# Side-chain replacements in a minibinder for a MarR family regulator

The target was a MarR family transcriptional regulator from Alphaproteobacteria: MTEPKPQTIATWIALANANRVVLEGIEDALKAAGLPRLDWYDALLEIEKAGAAGIRPFDLKERLLLPQYGMSRLLDRMAKAGLVDRQGVENDGRGQIVSLTPEGRSVRRAMWPVYAERLTRSVEGSISQEEASDLARLLNKLAHPES

The starting design was a helical minibinder of 75 residues: DYEFLDRLAEKLEASKGSPEERFRLAREELVRNGVSPEEADNPRAVFSFLARNVGANSEAARTVRGAYIEYAESQ

Predicted structure:
């Protein structure tokens, strides 16, 4: 029979709450600027990095830092918003190449200053540089166990 | 001439409707004020129109763009 120690529970709750509050702040700032939610940012950035040649959805999914469930639906919504183009692959009726539209590039580039400013206020406004360095080290131990 | 965009942004900010209802409000006001139905249905055309006429970073442009993006996110 296994029961978490009180400090284990406190750590989990603190981690979950801090993540939720910081993300909500970023999402609120993006919405106020008329910009998409943060999960679109990761995809738009990786599509932008792929350049004019574009990228297949499978390869895109492998490059994302955050998990994306429903990649096809995400890309369809981004295409309906005019931010990406989805193009068929010749001789492959089910294959697609995704590329960024000029409007998508403009939106992605507008998102970063908003995201960065709020992230900066949330972290640097709450803890010192030394504390942030220590916190990142500890969180990385949780994120990368046994390595 | 582009005062209708400021009024549209105010209507959108006051609206408590769904993303679909807010999108339709924006689309219909654009059409009523001279944007073709085809262009009003095309987010790229709308975003270009906003950038040219009130600036991409204006409050009106951000609010109208937001209605189009929120609708797409809800799909």
């Amino acid at each position: 029979m296994t029961e978490p120690k009180p400090q284990t529970i406190a750590t989990w709750i603190a981690l979950a709450n801090a993540n939720r509050v910081v993300l909500e702040g970023i999402e609120d700032a993006l919405k106020a600027a008329g910009l998409p939610r943060l999960d679109w940012y990761d995809a738009l950035l990786e599509i932008e990095k792929a350049g004019a040649a574009g990228i297949r959805p499978f390869d895109l999914k492998e490059r994302l830092l955050l998990p994306q469930y429903g990649m096809s639906r995400l890309l369809d919504r981004m295409a309906k918003a005019g931010l990406v183009d989805r193009q068929g692959v010749e001789n492959d009726g089910r294959g697609q190449i995704v590329s960024l539209t000029p409007e998508g590039r403009s939106v992605r580039r507008a998102m970063w200053p908003v995201y960065a400013e709020r992230l900066t206020r949330s972290v640097e406004g709450s803890i010192s540089q030394e504390e942030a360095s220590d916190l990142a080290r500890l969180l990385n131990k949780l994120a990368h166990p046994e390595s | 001439d582009y005062e209708f965009l400021d009024r549209l942004a105010e209507k959108l900010e006051a609206s408590k409707g769904s993303p679909e209802e807010r999108f339709r409000l924006a689309r219909e006001e654009l059409v009523r004020n001279g944007v073709s139905p085809e262009e009003a249905d095309n987010p790229r055309a709308v975003f270009s129109f906003l950038a040219r006429n009130v600036g991409a970073n204006s409050e009106a442009a951000r609010t109208v763009r937001g209605a189009y993006i929120e609708y797409a996110e809800s799909q």

The site combined a helix end and loop at target residues A33–R37 with nearby W40, a stretch from R73 to G82, and a patch around T101 and E103. The binder faced it with helices 4 and 5. On helix 4, P43 rested on target A81, and R44 formed a salt bridge with target E103. On helix 5, R62, R65, I69 and E73 lined the target's A33–R37 segment, while A72 met target A81. The backbone of the binder's terminal Q75 hydrogen-bonded to target R73.

All structures and outcomes described here were computed, and none was tested by experiment. Each candidate was made from the best design so far, called the reference, and compared with it. Replacements always name binder residues.

## Helices 4 and 5 across the site

The first candidate carried A51R on helix 4, where the alanine had no steady contact with the target. Predicted binding after A51R was weaker. The arginine only grazed target E103, and the hydrogen bond from the binder's E73 backbone to target R77 disappeared. A positive charge near a glutamate apparently offered little without a well-formed salt bridge. The starting design remained the reference.

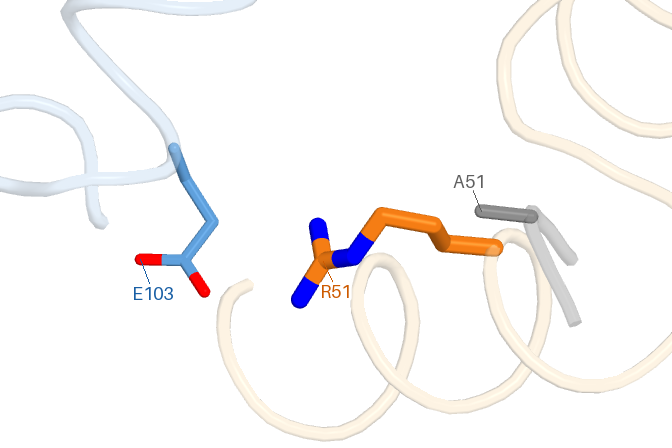
A51R near target E103, with the old side chain in gray, the new one in orange and target residues in blue. Dashes in these pictures mark polar contacts in a single prediction; a bond that most other predictions lack is treated as absent in the text.

The next candidate was R44T+R65M. Besides its salt bridge, R44 lay against target G82, T101 and E103, while R65 hydrogen-bonded to the backbone of target A33 and G34. Per the model, R44T+R65M probably lowered affinity a great deal. No reliable bound arrangement emerged. Neither new residue was charged, so polar interactions were presumably lost on both helices, but this pair could not show which loss mattered more.

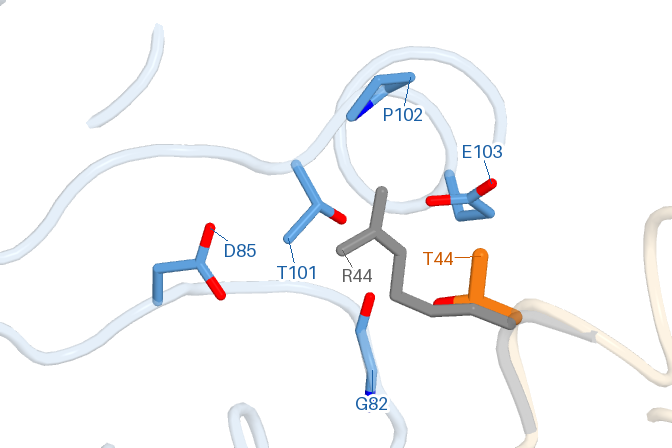
R44T, laid onto the earlier design's pose, with target G82, D85, T101, P102 and E103.

R65Q+A72Y changed the same backbone-binding arginine together with the alanine that touched target A81. Predicted binding strength for this variant seemed far lower than for the reference, and the binder could not be placed with confidence. Glutamine can donate hydrogen bonds but is shorter than arginine, and tyrosine needs much more room than alanine. Either mismatch could have been responsible.

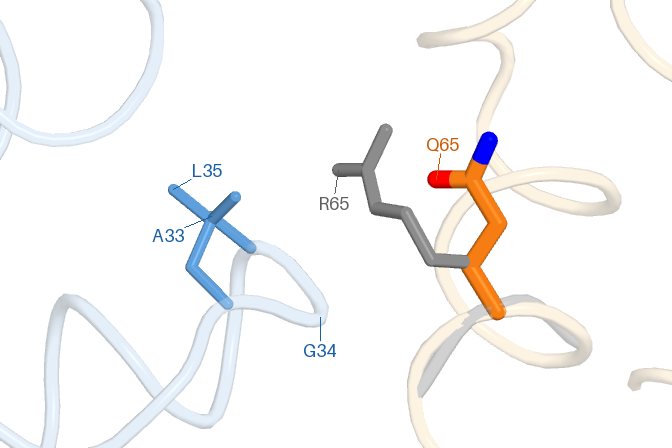
R65Q, laid onto the earlier design's pose, with target A33, G34 and L35.

## Helix 5 at the target's A33–G34 turn

R65M was then made alone, changing only the side chain bonded to the backbone of target A33 and G34. With this replacement, binding was likely to be much poorer. The model again found no dependable complex, so R65M was enough to produce such a loss without R44T. Methionine is long and flexible like arginine, but its side chain has no hydrogen-bond donor to offer backbone carbonyls.

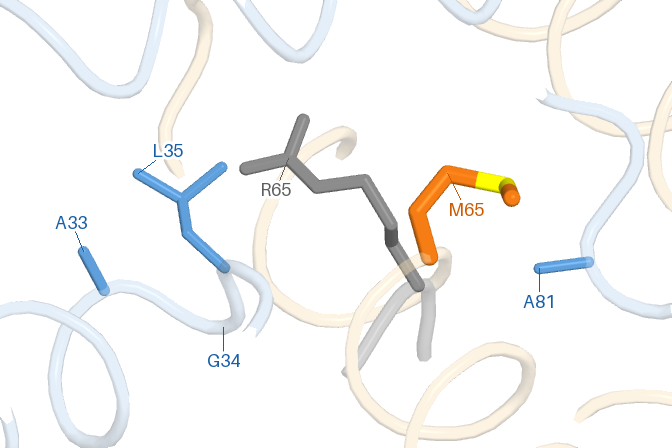
R65M with target A33, G34, L35 and A81.

R65K put another basic residue at that backbone contact. Computed binding after R65K was far weaker, with no well-defined position on the target. Positive charge alone therefore seemed insufficient. Carbonyls at the end of a helix often lack partners, and arginine's broad, flat guanidinium group can span neighboring ones in a way that lysine's shorter side chain and compact amine may not.

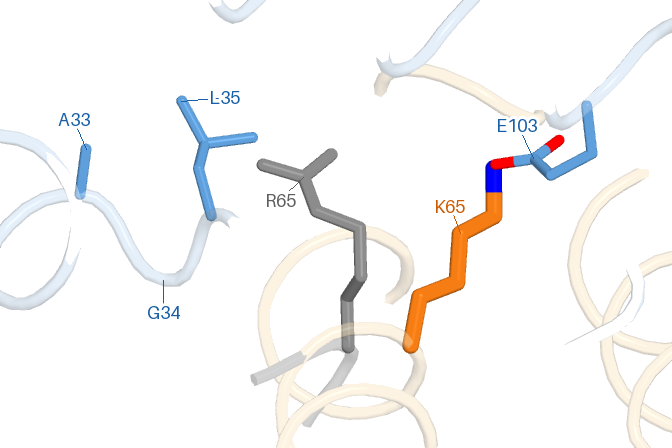
R65K with target A33, G34, L35 and E103.

## The binder's loop and the flanking contacts

E59P lay in the loop leading into helix 5, where the glutamate made no lasting target contact. Per the model, E59P probably boosted affinity. The proline did not engage the target either, so contacts did not explain the gain. Proline restricts backbone motion and may have steadied the approach to the helix. This candidate became the reference, and E59P was carried forward.

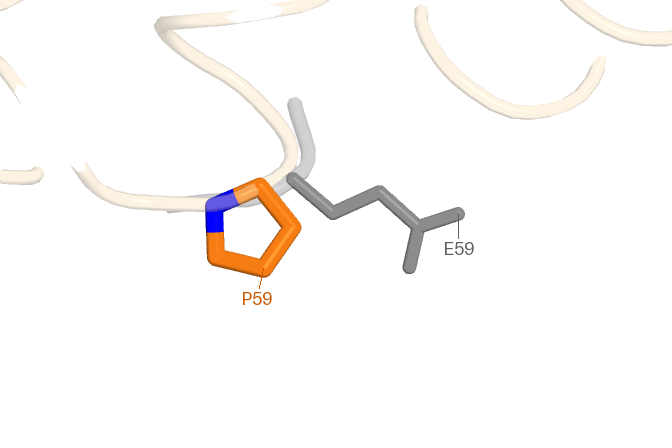
E59P, with no target residue close enough to be drawn.

P43I+R62K altered the proline resting on target A81 and the arginine resting on target A33. Modelled binding strength for this variant seemed far below that of the reference. Its placement on the target was uncertain. Branched isoleucine may have fitted poorly where the compact proline ring had been, or lysine may have substituted poorly for arginine; the effects could not be separated.

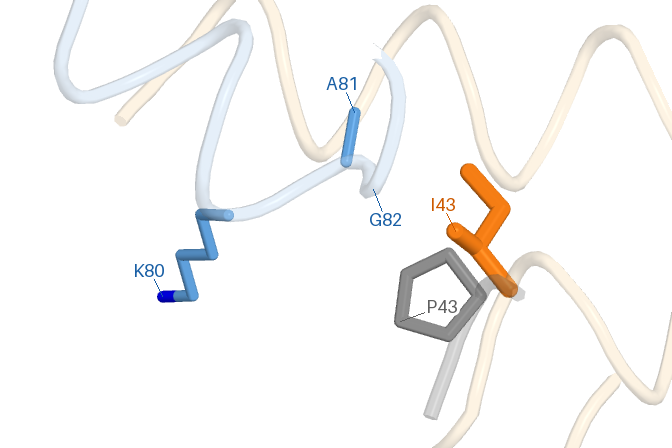
P43I with target K80, A81 and G82.

N57T+R62F combined a change at a loop asparagine, which had no steady target partner, with another at the arginine beside target A33. With both made, binding was likely to be much poorer. No convincing complex was obtained. A rigid aromatic ring might not suit position 62, although threonine could equally have disturbed the binder's loop.

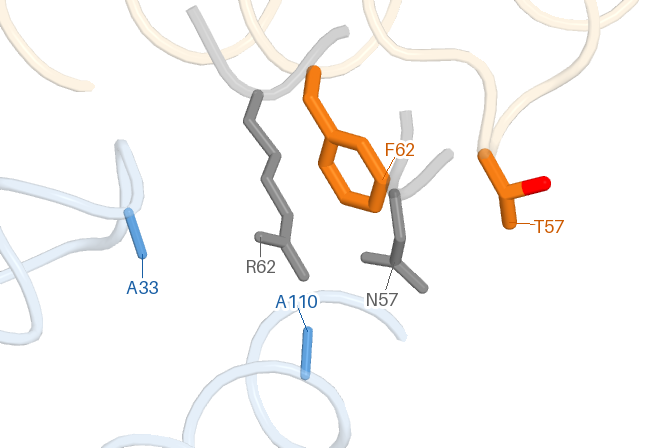
R62F and N57T with target A33 and A110.

## The acidic residues late in helix 5

E70V replaced a glutamate that only brushed target K31. Predicted binding after E70V was far weaker. The valine made no steady contact, R62 left target A33, and R65 lost its hydrogen bonds to target A33 and G34. A new salt bridge between binder R44 and target D85 did not compensate. Valine favors helices less than glutamate does and carries no charge, so it may have shifted helix 5. A residue that hardly touched the target could thus still influence those that did.

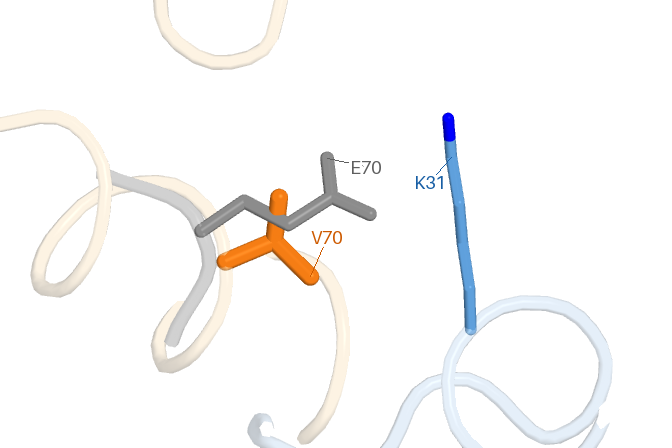
E70V with target K31.

E70D+E73R shortened that same glutamate and reversed the charge of E73, which hydrogen-bonded to the backbone of target R37 and lay against target R37 and W40. Per the model, the pair probably lowered affinity sharply. The bound position could not be established. An arginine side chain cannot accept a hydrogen bond as glutamate does, and it might be repelled by target R37 and R77. Aspartate, a weaker helix former, may also have contributed.

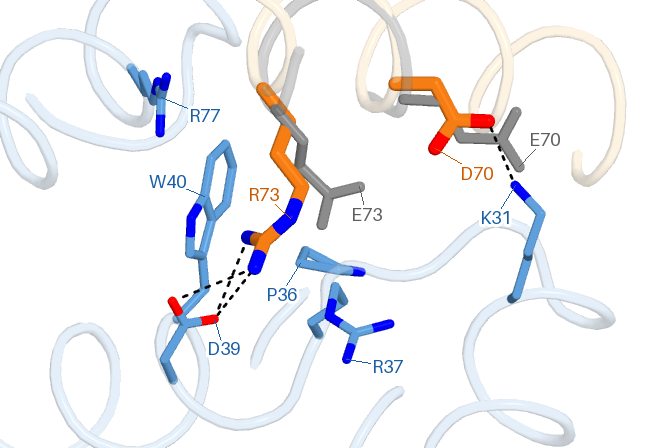
E73R and E70D with target K31, P36, R37, D39, W40 and R77.

## The binder's outer positions and residue 62

D1S+R32K changed the N-terminal residue and an arginine on helix 2, neither of which held a contact with the target. Predicted binding strength for this variant seemed higher than for the reference. The new residues also stayed clear of the target, leaving the gain unexplained by contacts and attributable to neither replacement alone. Both joined E59P in the new reference.

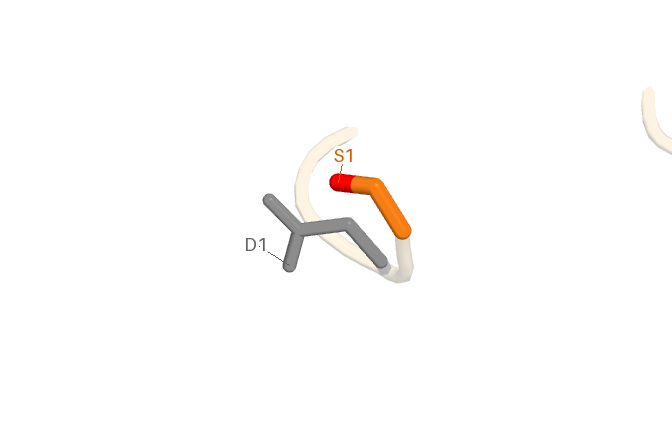
D1S, with no target residue close enough to be drawn.

R62E reversed the charge of the residue lying against target A33. If this replacement was made, binding was likely to be much poorer. The glutamate still touched A33, so contact alone did not account for the loss. The C-terminal end of a helix, where target A33 sat, carries partial negative charge and may have favored arginine over an acid. That reading also allowed for the loss with R62F, but charge could not explain P43I+R62K, where shape or the change at position 43 may have mattered.

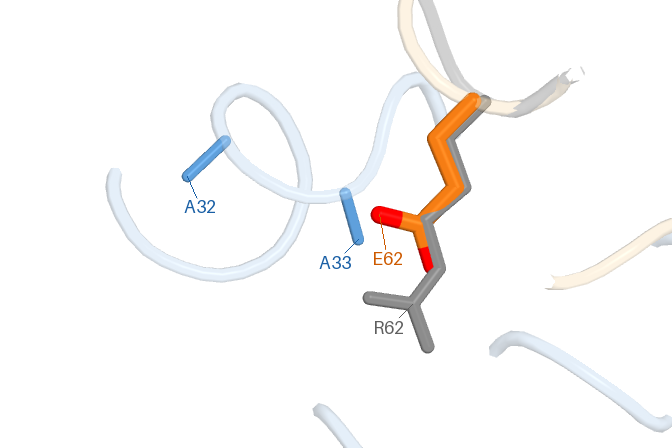
R62E with target A32 and A33.

F4Y+T63P changed residues on helix 1 and early in helix 5, both without steady target contacts. Computed binding after F4Y+T63P was stronger. Neither new side chain settled against the target. Tyrosine adds a hydroxyl to the aromatic ring, and proline can be tolerated near the start of a helix, so a subtle adjustment of the binder's own structure was possible, though the share of each was unknown. Both replacements were carried into the reference.

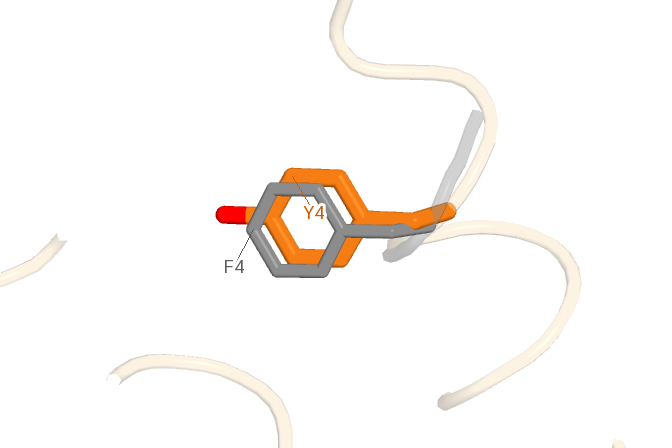
F4Y, with no target residue close enough to be drawn.

## Contacts with target A81, L35 and E103

P43W exchanged the proline against target A81 for the largest side chain. Per the model, P43W probably reduced affinity greatly. No trustworthy docked arrangement remained. Together with the earlier candidate containing P43I, this suggested that the position had little room for bulk, or that helix 4 relied on proline's fixed backbone geometry.

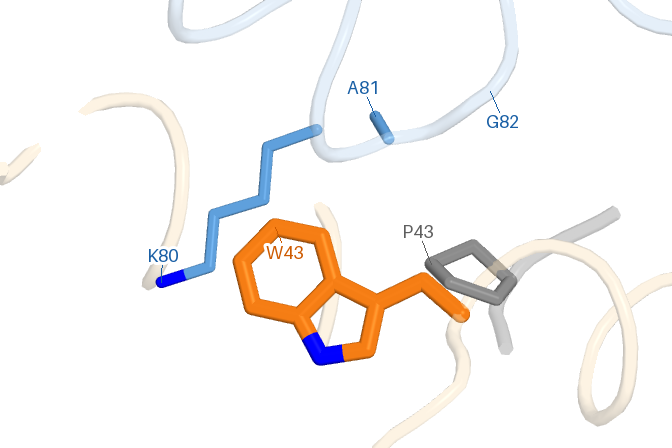
P43W with target K80, A81 and G82.

N57F replaced the loop asparagine, which in the current reference lightly touched target A110. Predicted binding strength for the N57F variant seemed far lower than for the reference. The ring did nestle against target L35, S106 and A110, but binder R65 lost the contact it had by then acquired with L35. The added hydrophobic contact may have come at the expense of that arginine's seating. Loss of a loop shape supported by asparagine was another possibility, and one that could also apply to N57T.

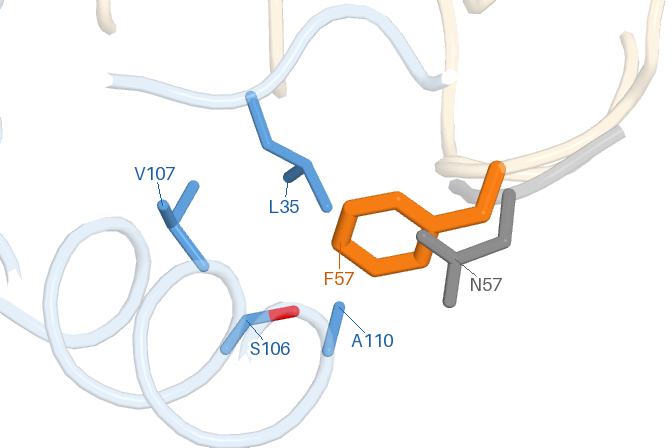
N57F with target L35, S106, V107 and A110.

R65H changed the arginine that bonded to the backbone of target A33 and G34 and leaned on target L35. With histidine there, binding was likely to be much poorer, and the model gave no secure placement. Histidine can donate a hydrogen bond, but it is short and usually uncharged, and it probably could not reproduce arginine's reach to the backbone.

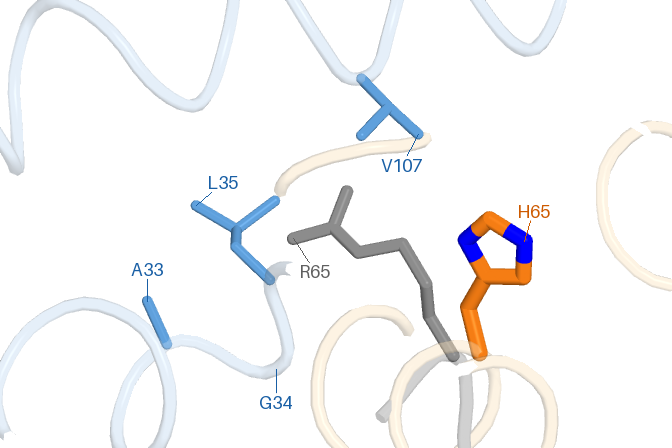
R65H with target A33, G34, L35 and V107.

R44F+E73P changed the salt-bridge partner of target E103 along with the glutamate that met target R37 and W40 and bonded through its backbone to target R77. Predicted binding after R44F+E73P was far weaker. The complex was left poorly defined. Phenylalanine cannot form a salt bridge, and proline both lacks a carboxylate and tends to disrupt the later turns of a helix, so either could have caused the loss.

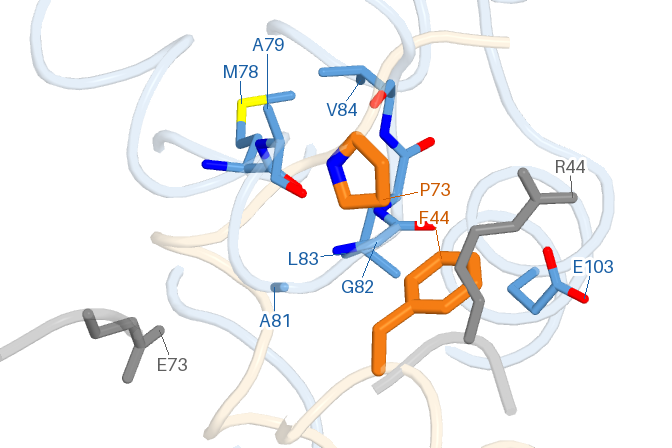
R44F and E73P, laid onto the earlier design's pose, with target M78, A79, A81, G82, L83, V84 and E103.

R44F+F47L paired the same replacement at the salt bridge with one at F47, a helix 4 residue that in this reference lay against target L83 and E103. Per the model, the combination probably lowered affinity severely. It yielded no credible bound structure. Losing the charge pair and shrinking the neighboring hydrophobic surface were both plausible causes. Every candidate lacking R44 had fared much worse, but each had also carried another replacement.

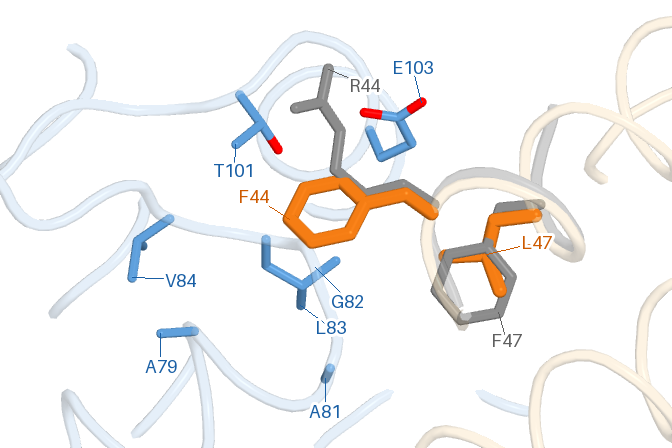
R44F and F47L with target A79, A81, G82, L83, V84, T101 and E103.

R65I placed a branched hydrophobic residue at the position contacting target A33, G34 and L35. Modelled binding strength for this variant seemed far lower than for the reference, and its position on the target was unresolved. Isoleucine might suit a leucine neighbor, but it could not bond to the backbone. Like the other replacements at position 65, it pointed to a need for arginine's combination of length, charge and hydrogen-bond geometry.

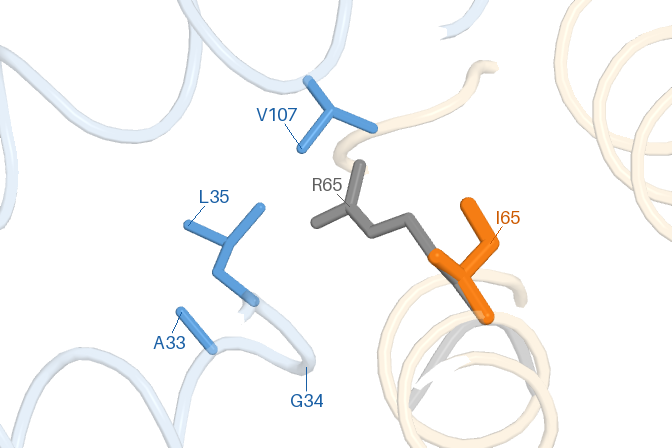
R65I, laid onto the earlier design's pose, with target A33, G34, L35 and V107.

## The resulting complex

The best design overall carried D1S+F4Y+R32K+E59P+T63P: SYEYLDRLAEKLEASKGSPEERFRLAREELVKNGVSPEEADNPRAVFSFLARNVGANSPAARPVRGAYIEYAESQ

It was predicted to bind far better than the starting design, and its interface was modelled with confidence. None of its replacements made a steady target contact. The original contacts persisted, joined by binder F47 against target L83 and E103 and binder R65 against target L35, which suggested that the gains came indirectly from a better-seated binding face.

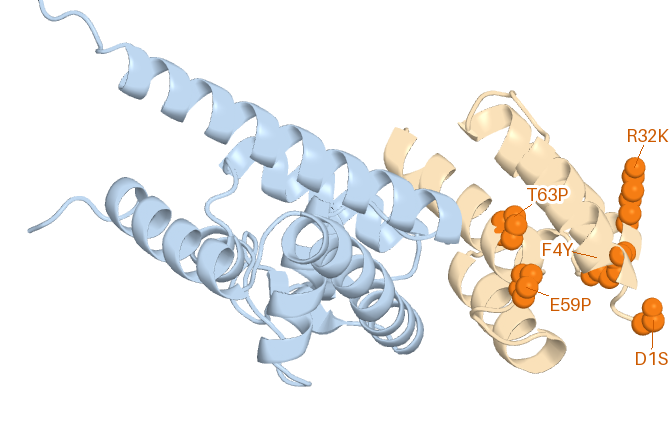
The whole final complex, with the target in pale blue, the binder in pale orange and side chains that differ from the start as orange spheres.

## What the target wanted from a binder

The predictions most clearly favored arginine at binder position 65, bonded to the backbone of target A33 and G34. Methionine, lysine, histidine and isoleucine each brought a large predicted loss. They also favored arginine over glutamate at 62, compact proline at 43 against target A81, and glutamate over valine at 70.

With less certainty, because these positions changed only in pairs, they favored arginine at 44 for target E103, phenylalanine at 47 for target L83, small alanine at 72, and glutamate at 73 beside target R37 and W40. Binder I69, covering target L35 and P36, and Q75, bonded to target R73, completed the interface but were never varied.

The changes to avoid, on these predictions, were bulky rings at 43 or 57, an added arginine at 51, and anything that unseated R65, even in exchange for new contacts. The favored route was to keep the contacting side chains and adjust the scaffold around them, as with proline in the loop before helix 5.